Mutating an antibody against xanthine phosphoribosyltransferase

The binder covered a surface of Lebetimonas xanthine phosphoribosyltransferase made of a charged N-terminal helix and a stretch of loop near the C-terminus. The structures were predictions, and every change in binding was computed from them rather than measured.

Target: MKFYSYEEMKIDLEKNQIPKPDAIVAIIRGGMTLAHHLAEIFNIKDVFTINASSYDKTTKLSTPKVWNIPNLNNYQNILVVDDISDSGDTFIEVMKKLKEKYPEKIFKSISIFYKPTSKYKPDYYFHETKEWIEFFWEKY

Starting antibody Fv: VH: QVQLVESGGGVVQPGRSLRLSCAASGFTFSSYIMHWVRQAPGKGLEWVAVIMRRRSRKYYADSVKGRFTISRDNSKNTLYLQMNSLRAEDTAVYYCAREEYIKFNNTSYFDIWGQGTMVTVSS VL: DIQMTQSPSTLSASVGDRVTITCRASQSGDDNLAWYQQKPGKAPKLLIYKATTRQSGVPLRFSGSGSGTEFTLTISSLQPDDFATYYCQQEYLIYTFGQGTKVEIK

Backbone model:
């Protein structure tokens, strides 16, 4: 198990210059912390959320359920944010649903970690990992 | 062609101050993370301080925190180290170093070093 | 904090010998480890970065290996130009050097 600290996040954000988007879409809940920090760095207020789950009640879904797709009509370049691309299923389905609803818009993805075994490699990530990650915001 | 040249070293008494400079040439200085690294006579390398691109965040080794200040002037392609309240254990050759960071691969290393400037703190 | 421990501290070897230097981290990181060569009165020179990648212009006899907490610099056939002090360095929150390994002529 690897711990990811607030100090590490500050350093990662300072070392990696991410292109400024028109809007940010955070995948809930994992993407919230990174999305907040990115919004502060970019000095933008157009931050939205989207939900995804691999279950409907007690039934494991073949693909994640995605809901609360935001209204993105006024934005062209959107950054989709999560904490880690683990299996990759969440990113795949979220990106698919966004591109289906908004085929003319540009979507890029970011996470803090990417597992090499993931089915989805984000456009931006700070670290590769094979370990389970505990994030600083998860310690209560 | 890429070059870092330190200056400003000398002999000073404990408790006094000294300012080091590092002149950069042959590359886009504002695009690089810059460091100070020191080496006491006959000893190993010790990291001292880092300044991020465009005068962003600064970080220091515990041994110098509160006494040293790293800064940069991107218009002059110059890195600085203000050293206050100097102690005998600060005696070292001070190198400036450029960090190459391969973004989205978390790969960093010091690819360019200056020749160093000697600071001697003695009574 | 991550501490970097090199072994041996000093190594005596002859031209043509295979030389191995070990660097151990107190805890696992991102394998963001570099090796530097330093000769007396000179600045360090980068040899290896990201544990295994040789810097441009570095002779093929230098190689890096390892991951996690243990890393190795190998010189396959020591040359006269290789008598120097070698340092490992890892970035994790801050930047930490090993204490150095001096390679001396036997």
């Amino acid at each position: 198990m690897k711990f990811y600290s607030y100090e590490e996040m500050k350093i990662d954000l300072e070392k990696n210059q991410i292109p400024k988007p028109d809007a940010i879409v955070a995948i809930i809940r994992g993407g919230m912390t990174l999305a907040h920090h990115l919004a502060e760095i970019f000095n933008i207020k157009d931050v939205f959320t989207i939900n995804a789950s691999s279950y409907d009640k007690t039934t494991k879904l073949s693909t994640p359920k995605v809901w609360n797709i935001p209204n993105l009509n006024n934005y062209q370049n959107i950054l989709v944010v999560d904490d880690i691309s683990d299996s990759g299923d969440t990113f795949i389905e979220v990106m698919k649903k966004l591109k289906e609803k908004y085929p003319e818009k540009i979507f890029k993805s970011i996470s803090i970690f990417y597992k090499p075994t993931s089915k989805y490699k984000p456009d931006y990530y700070f670290h590769e990992t094979k370990e389970w990650i505990e994030f600083f915001w998860e310690k209560y | 062609q890429v070059q870092l040249v330190e200056s400003g070293g000398g002999v000073v008494q404990p408790g006094r101050s000294l300012r080091l400079s590092c002149a950069a040439s042959g590359f886009t200085f504002s695009s690089y993370i810059m460091h100070w690294v020191r080496q006491a006579p006959g000893k190993g390398l010790e990291w001292v301080a880092v300044i991020m691109r465009r005068r962003s965040r600064k970080y220091y080794a515990d041994s110098v925190k509160g006494r040293f200040t790293i800064s940069r002037d991107n218009s002059k392609n110059t890195l600085y180290l203000q050293m206050n309240s100097l102690r005998a254990e600060d005696t070292a050759v001070y190198y400036c170093a450029r960090e190459e960071y391969i973004k989205f691969n978390n790969t960093s290393y010091f690819d360019i070093w200056g020749q160093g400037t000697m600071v001697t703190v003695s009574s | 904090d991550i501490q970097m421990t090199q072994s041996p501290s000093t190594l005596s070897a002859s031209v043509g010998d295979r030389v191995t230097i070990t660097c151990r981290a107190s805890q696992s990181g991102d394998d963001n480890l570099a090796w530097y060569q330093q000769k007396p009165g000179k600045a360090p020179k980068l040899l290896i970065y990201k544990a295994t990648t040789r810097q441009s212009g570095v002779p093929l006899r230098f190689s890096g290996s390892g991951s996690g907490t243990e890393f190795t610099l190998t010189i396959s056939s020591l040359q006269p130009d290789d008598f120097a002090t070698y340092y490992c360095q890892q970035e994790y929150l801050i930047y930490t050097f090993g204490q150095g390994t001096k390679v001396e002529i036997k």

Binder residues are marked HC (heavy chain) or LC (light chain) and numbered sequentially along each chain; unmarked residues belong to the target. At the start, HC E99 and LC E91 formed salt bridges with K15 on the helix, CDR-H2 lay against E14, and CDR-H3 and CDR-L1 reached the loop at H127.

In the first mutant, HC R54L, HC N106A and LC D30F, the predicted bond with the target was stronger than at the start. LC D30 had paired with K2 and hydrogen-bonded to H127; the phenylalanine instead rested against K2, F113 and H127, suggesting that this aromatic patch welcomed a ring. HC A106 still touched H127 but lost the hydrogen bond, and HC L54 grazed E14 where the arginine had no stable contact. The mutations shared the credit, and this became the running best.

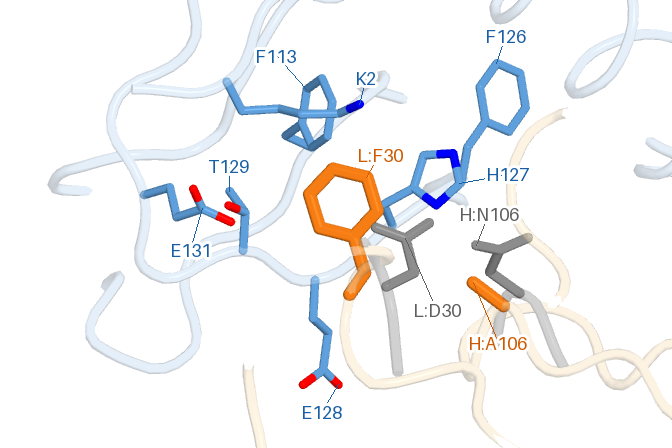
LC D30F and HC N106A near K2, F113 and H127, with old side chains gray, new ones orange and target residues blue. Only one of the repeated predictions is pictured each time, with dashes for its possible hydrogen bonds; the text goes by what most predictions agree on, which may be fewer bonds.

With HC R57D and HC F104N, the binder was predicted to grip the target better. HC 104 traded aromatic packing on Y124 for packing on Y125 and a side-chain hydrogen bond to its backbone, a partner well suited to an amide. HC 57 gave up a hydrogen bond to the K10 backbone, with little in return. Both mutations were carried forward.

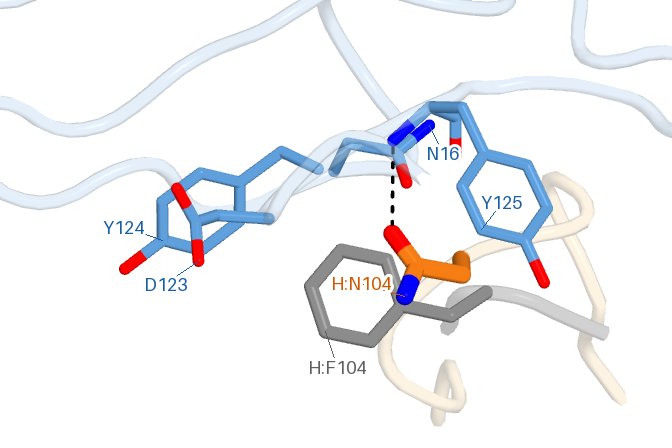
HC F104N beside Y124 and Y125.

HC K103P, HC N105T and LC I94L came next, and modelled binding held steady. HC 103 and LC 94 had no lasting target contact in either form. HC 105 lost backbone hydrogen bonds to Y125 and F126, but HC N104 gained a backbone link to Y125, perhaps compensating. The running best stood.

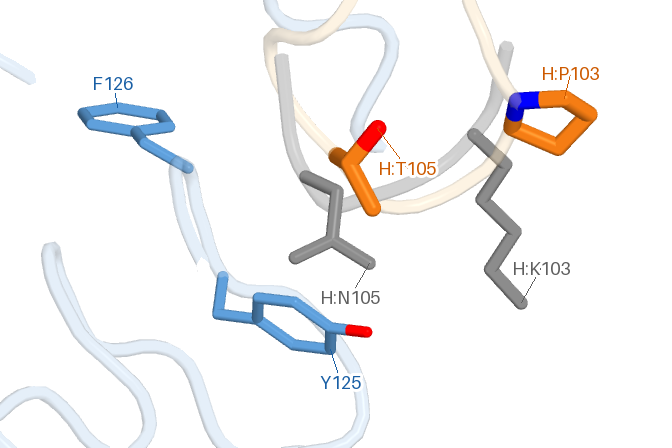
HC N105T and HC K103P near Y125 and F126, with the old binder laid onto the new pose.

In the HC L54K, HC N104G and LC Y92L mutant, the computed bond was weaker than in the running best. HC L54 had by then settled against E14 and I41, whereas lysine found no steady partner. LC Y92 had spanned E8, I11, D12 and H127, hydrogen-bonding to the last two; leucine reached only E8. Glycine left HC 104 just a backbone link to Y125. Any of these losses could have mattered, and the mutant was dropped.

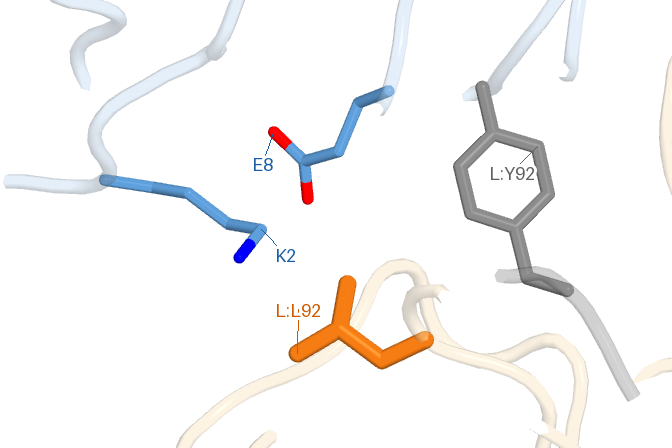
LC Y92L near K2 and E8, with the old binder laid onto the new pose.

With HC S31I, HC R55D and LC Y92E, the predicted grip was worse, and none was kept. LC E92 gained a salt bridge to K2, but gave up the tyrosine's contacts and sat near the like-charged E8. HC 31 and HC 55 lost backbone hydrogen bonds to Q17 and E14, respectively. Extra acids probably suited this glutamate-rich helix poorly.

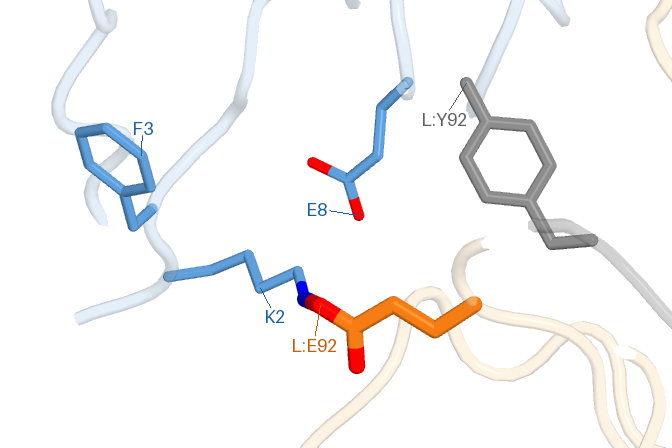
LC Y92E near K2 and E8, with the old binder laid onto the new pose.

When HC I102E and LC E91S were tried, binding rose in the model. LC 91 had lost its salt bridge in the first mutant and held K15 through its backbone, which serine did equally well. HC 102 lost a faint touch on N16, while LC Y92 gained a hydrogen bond to E8. These contacts did not clearly explain the gain, but the pair joined the running best.

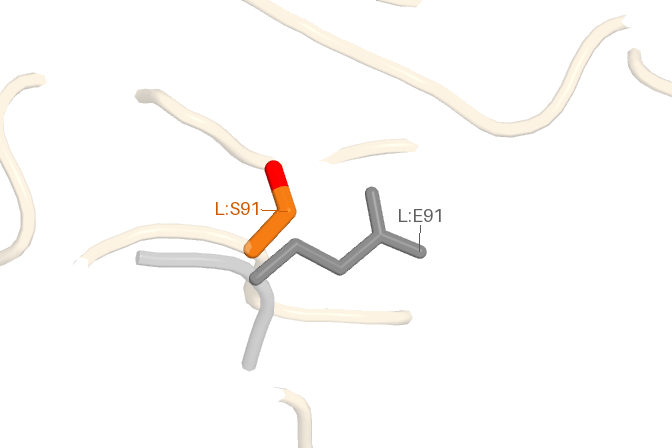
LC E91S, with no target residue close enough to be drawn.

In the HC Y101S and LC F30L mutant, the modelled bond was weaker. Leucine at LC 30 kept H127 but lost K2 and F113, consistent with that patch preferring a broad ring. HC S101 lost Q17, though it stayed on K15 and hydrogen-bonded to its backbone. Neither mutation was retained.

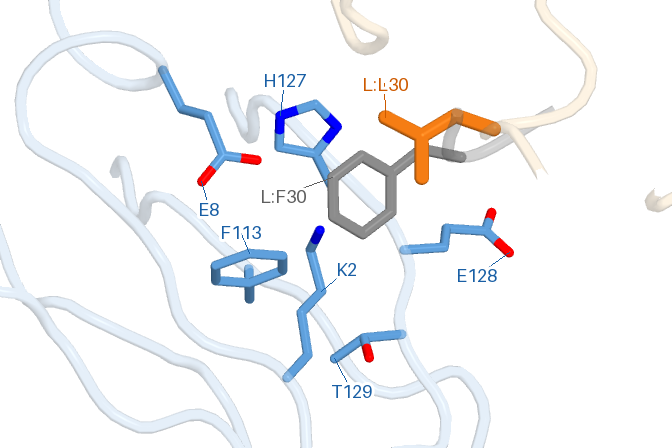
LC F30L near K2, F113 and H127.

With HC Y101K and LC N32L, the binder was expected to grip far worse, and both were discarded. Lysine lay against K15 and Q17 as tyrosine had, and LC L32 packed more closely on H127 than the asparagine. A positive charge beside K15 may have been costly, as may the loss of a polar group at LC 32, but the contacts hardly accounted for so large a fall.

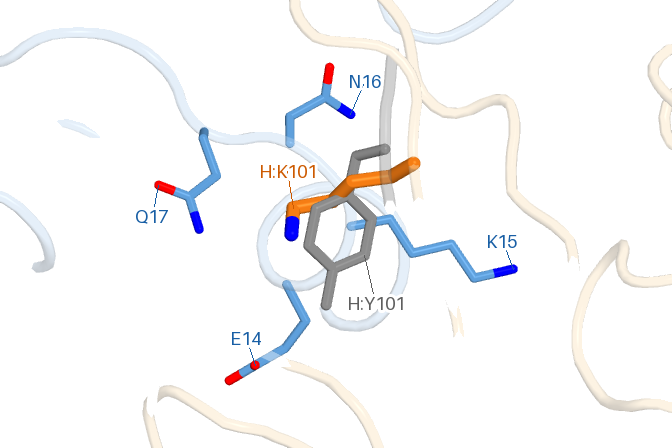
HC Y101K beside K15 and Q17.

For HC L54V, HC N105K and LC Y92N, computed binding dropped sharply, and the running best stood. The binder shifted on the target. The shorter HC V54 lost E14 and I41, and neighbouring HC R53 lost hydrogen bonds to E14 and N16. LC N92 lost the tyrosine's hold on E8, while HC 105 stayed against Y125. A loosened CDR-H2 plausibly contributed.

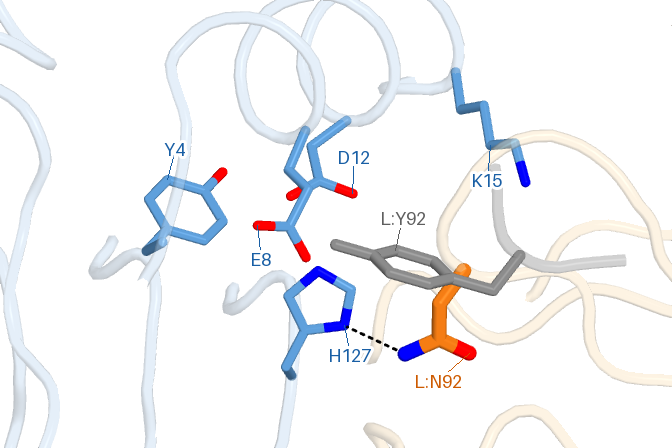
LC Y92N near E8, D12 and H127.

In the HC I33D and HC L54I mutant, the predicted bond was about as strong as in the running best, which remained unchanged. Isoleucine at HC 54 lost I41 and the backbone hydrogen bond but still packed on E14, so a side chain of leucine's size seemed adequate. HC 33 eased away from E14, while HC Y59 gained a hydrogen bond to it.

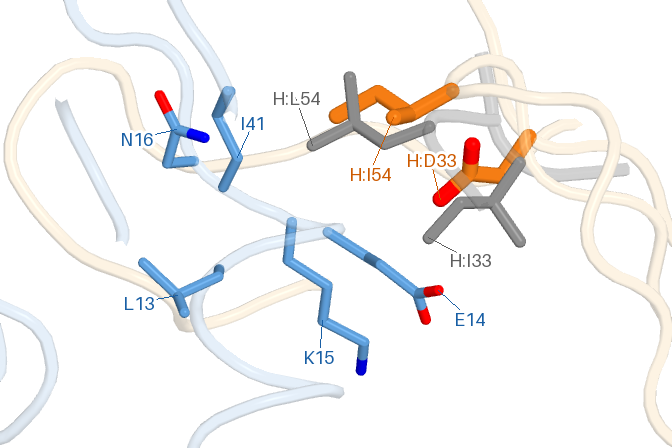
HC L54I and HC I33D near E14, K15 and I41.

With HC S31D and HC Y101T, the modelled grip was better, and both were adopted. HC 31 had no persistent contact before or after. Threonine at HC 101 released Q17 but stayed against K15, so a large ring was evidently unnecessary there. No new attraction explained the improvement.

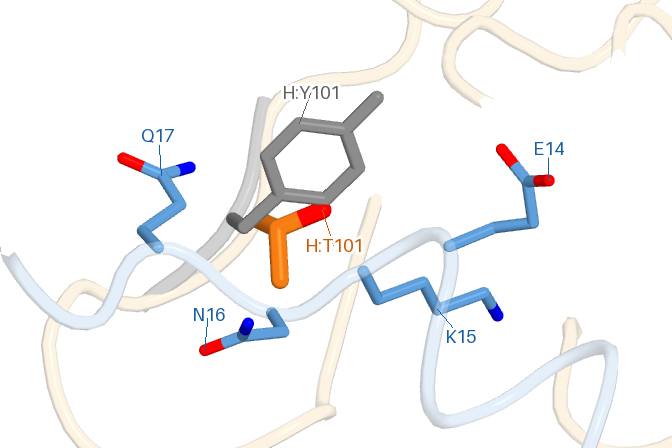
HC Y101T beside K15 and Q17.

On trying HC M52F and HC K103P, predicted binding fell, so neither was kept. HC 52 still packed on I11 and E14, and HC 103 still brushed Q17 and Y124, leaving the cause unclear. Because the proline had been tolerated in an earlier combination, the likelier suspect was a rigid ring replacing flexible methionine.

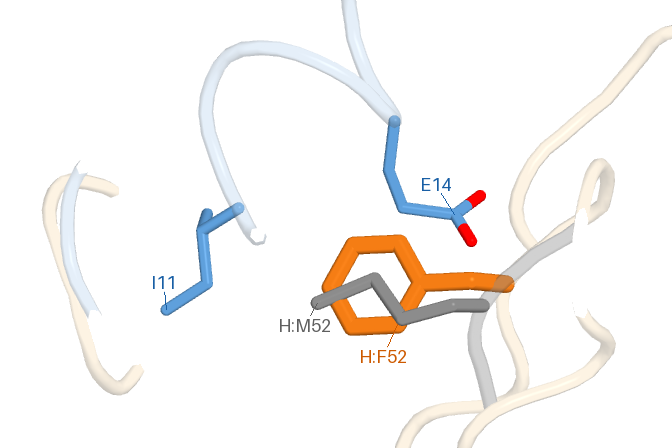
HC M52F against I11 and E14.

In the LC Y92N and LC L93K mutant, the computed bond was about as strong as before, and the running best stayed. Asparagine only grazed E8 and H127, losing the tyrosine's packing and hydrogen bond. LC K93 remained on E8 but approached the like-charged K2. A new hydrogen bond from LC D31 to H127 may have compensated. Losing the tyrosine therefore did not by itself explain the earlier declines.

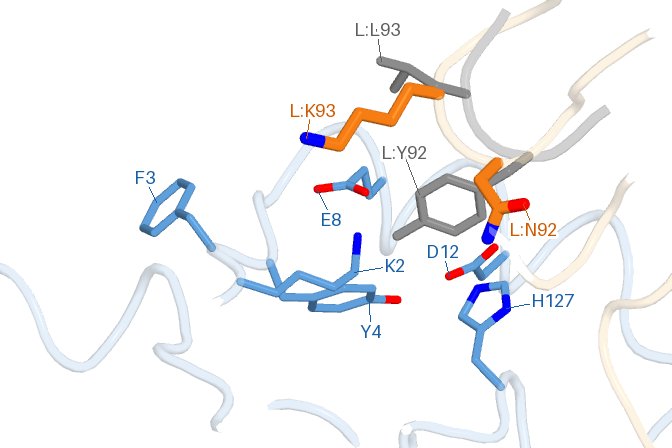
LC Y92N and LC L93K near K2, E8 and H127.

With HC R55K and LC F30Y, the predicted grip was about the same, and neither was adopted. HC 55 bonded to E14 through its backbone, which lysine preserved. Tyrosine at LC 30 lost T129 but covered K2, F113 and H127 as phenylalanine had.

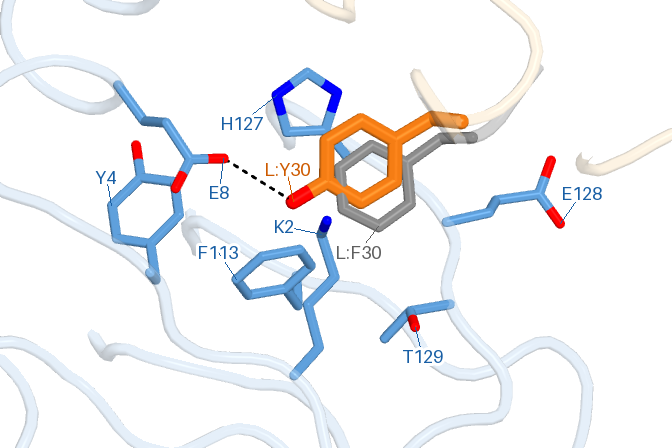
LC F30Y near K2, F113 and H127.

The best design overall carried HC S31D, R54L, R57D, Y101T, I102E, F104N and N106A, with LC D30F and E91S. It was predicted to bind far better than the starting antibody, with a confidently modelled interface.

Final design: VH: QVQLVESGGGVVQPGRSLRLSCAASGFTFSDYIMHWVRQAPGKGLEWVAVIMRLRSDKYYADSVKGRFTISRDNSKNTLYLQMNSLRAEDTAVYYCAREETEKNNATSYFDIWGQGTMVTVSS VL: DIQMTQSPSTLSASVGDRVTITCRASQSGFDNLAWYQQKPGKAPKLLIYKATTRQSGVPLRFSGSGSGTEFTLTISSLQPDDFATYYCQQSYLIYTFGQGTKVEIK

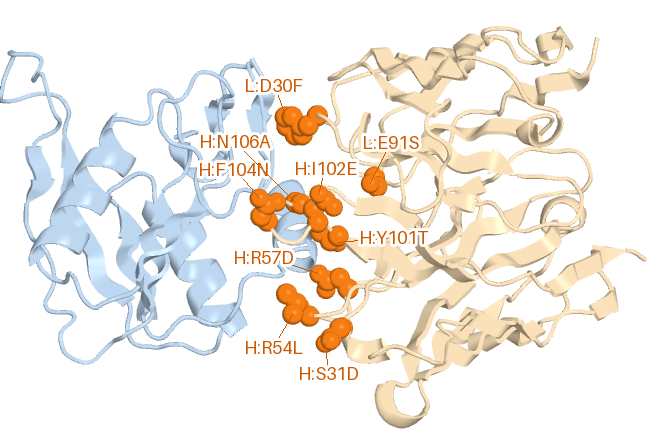
The final complex, with the target pale blue, the binder pale orange and side chains that differ from the start as orange spheres.

Since mutations came in groups, the preferences at single positions remained inferences. On the helix, the predictions favored backbone hydrogen bonds from HC 53–55 to E14, leucine or isoleucine at HC 54, and methionine at HC 52 against I11. Around K15, they favored the HC E99 salt bridge, a hydrogen bond from HC S108 and a compact threonine at HC 101. Along the loop, they favored HC N104 and HC A106 pairing backbone to backbone with Y125 and F126, and an aromatic ring at LC 30 over K2, F113 and H127. Tyrosine at LC 92 usefully bridged E8 and H127, though it was replaceable in one setting. The predictions argued for avoiding lysine at HC 101 beside K15, lysine or valine at HC 54, phenylalanine at HC 52, and acids at HC 55 and LC 92 facing the helix glutamates.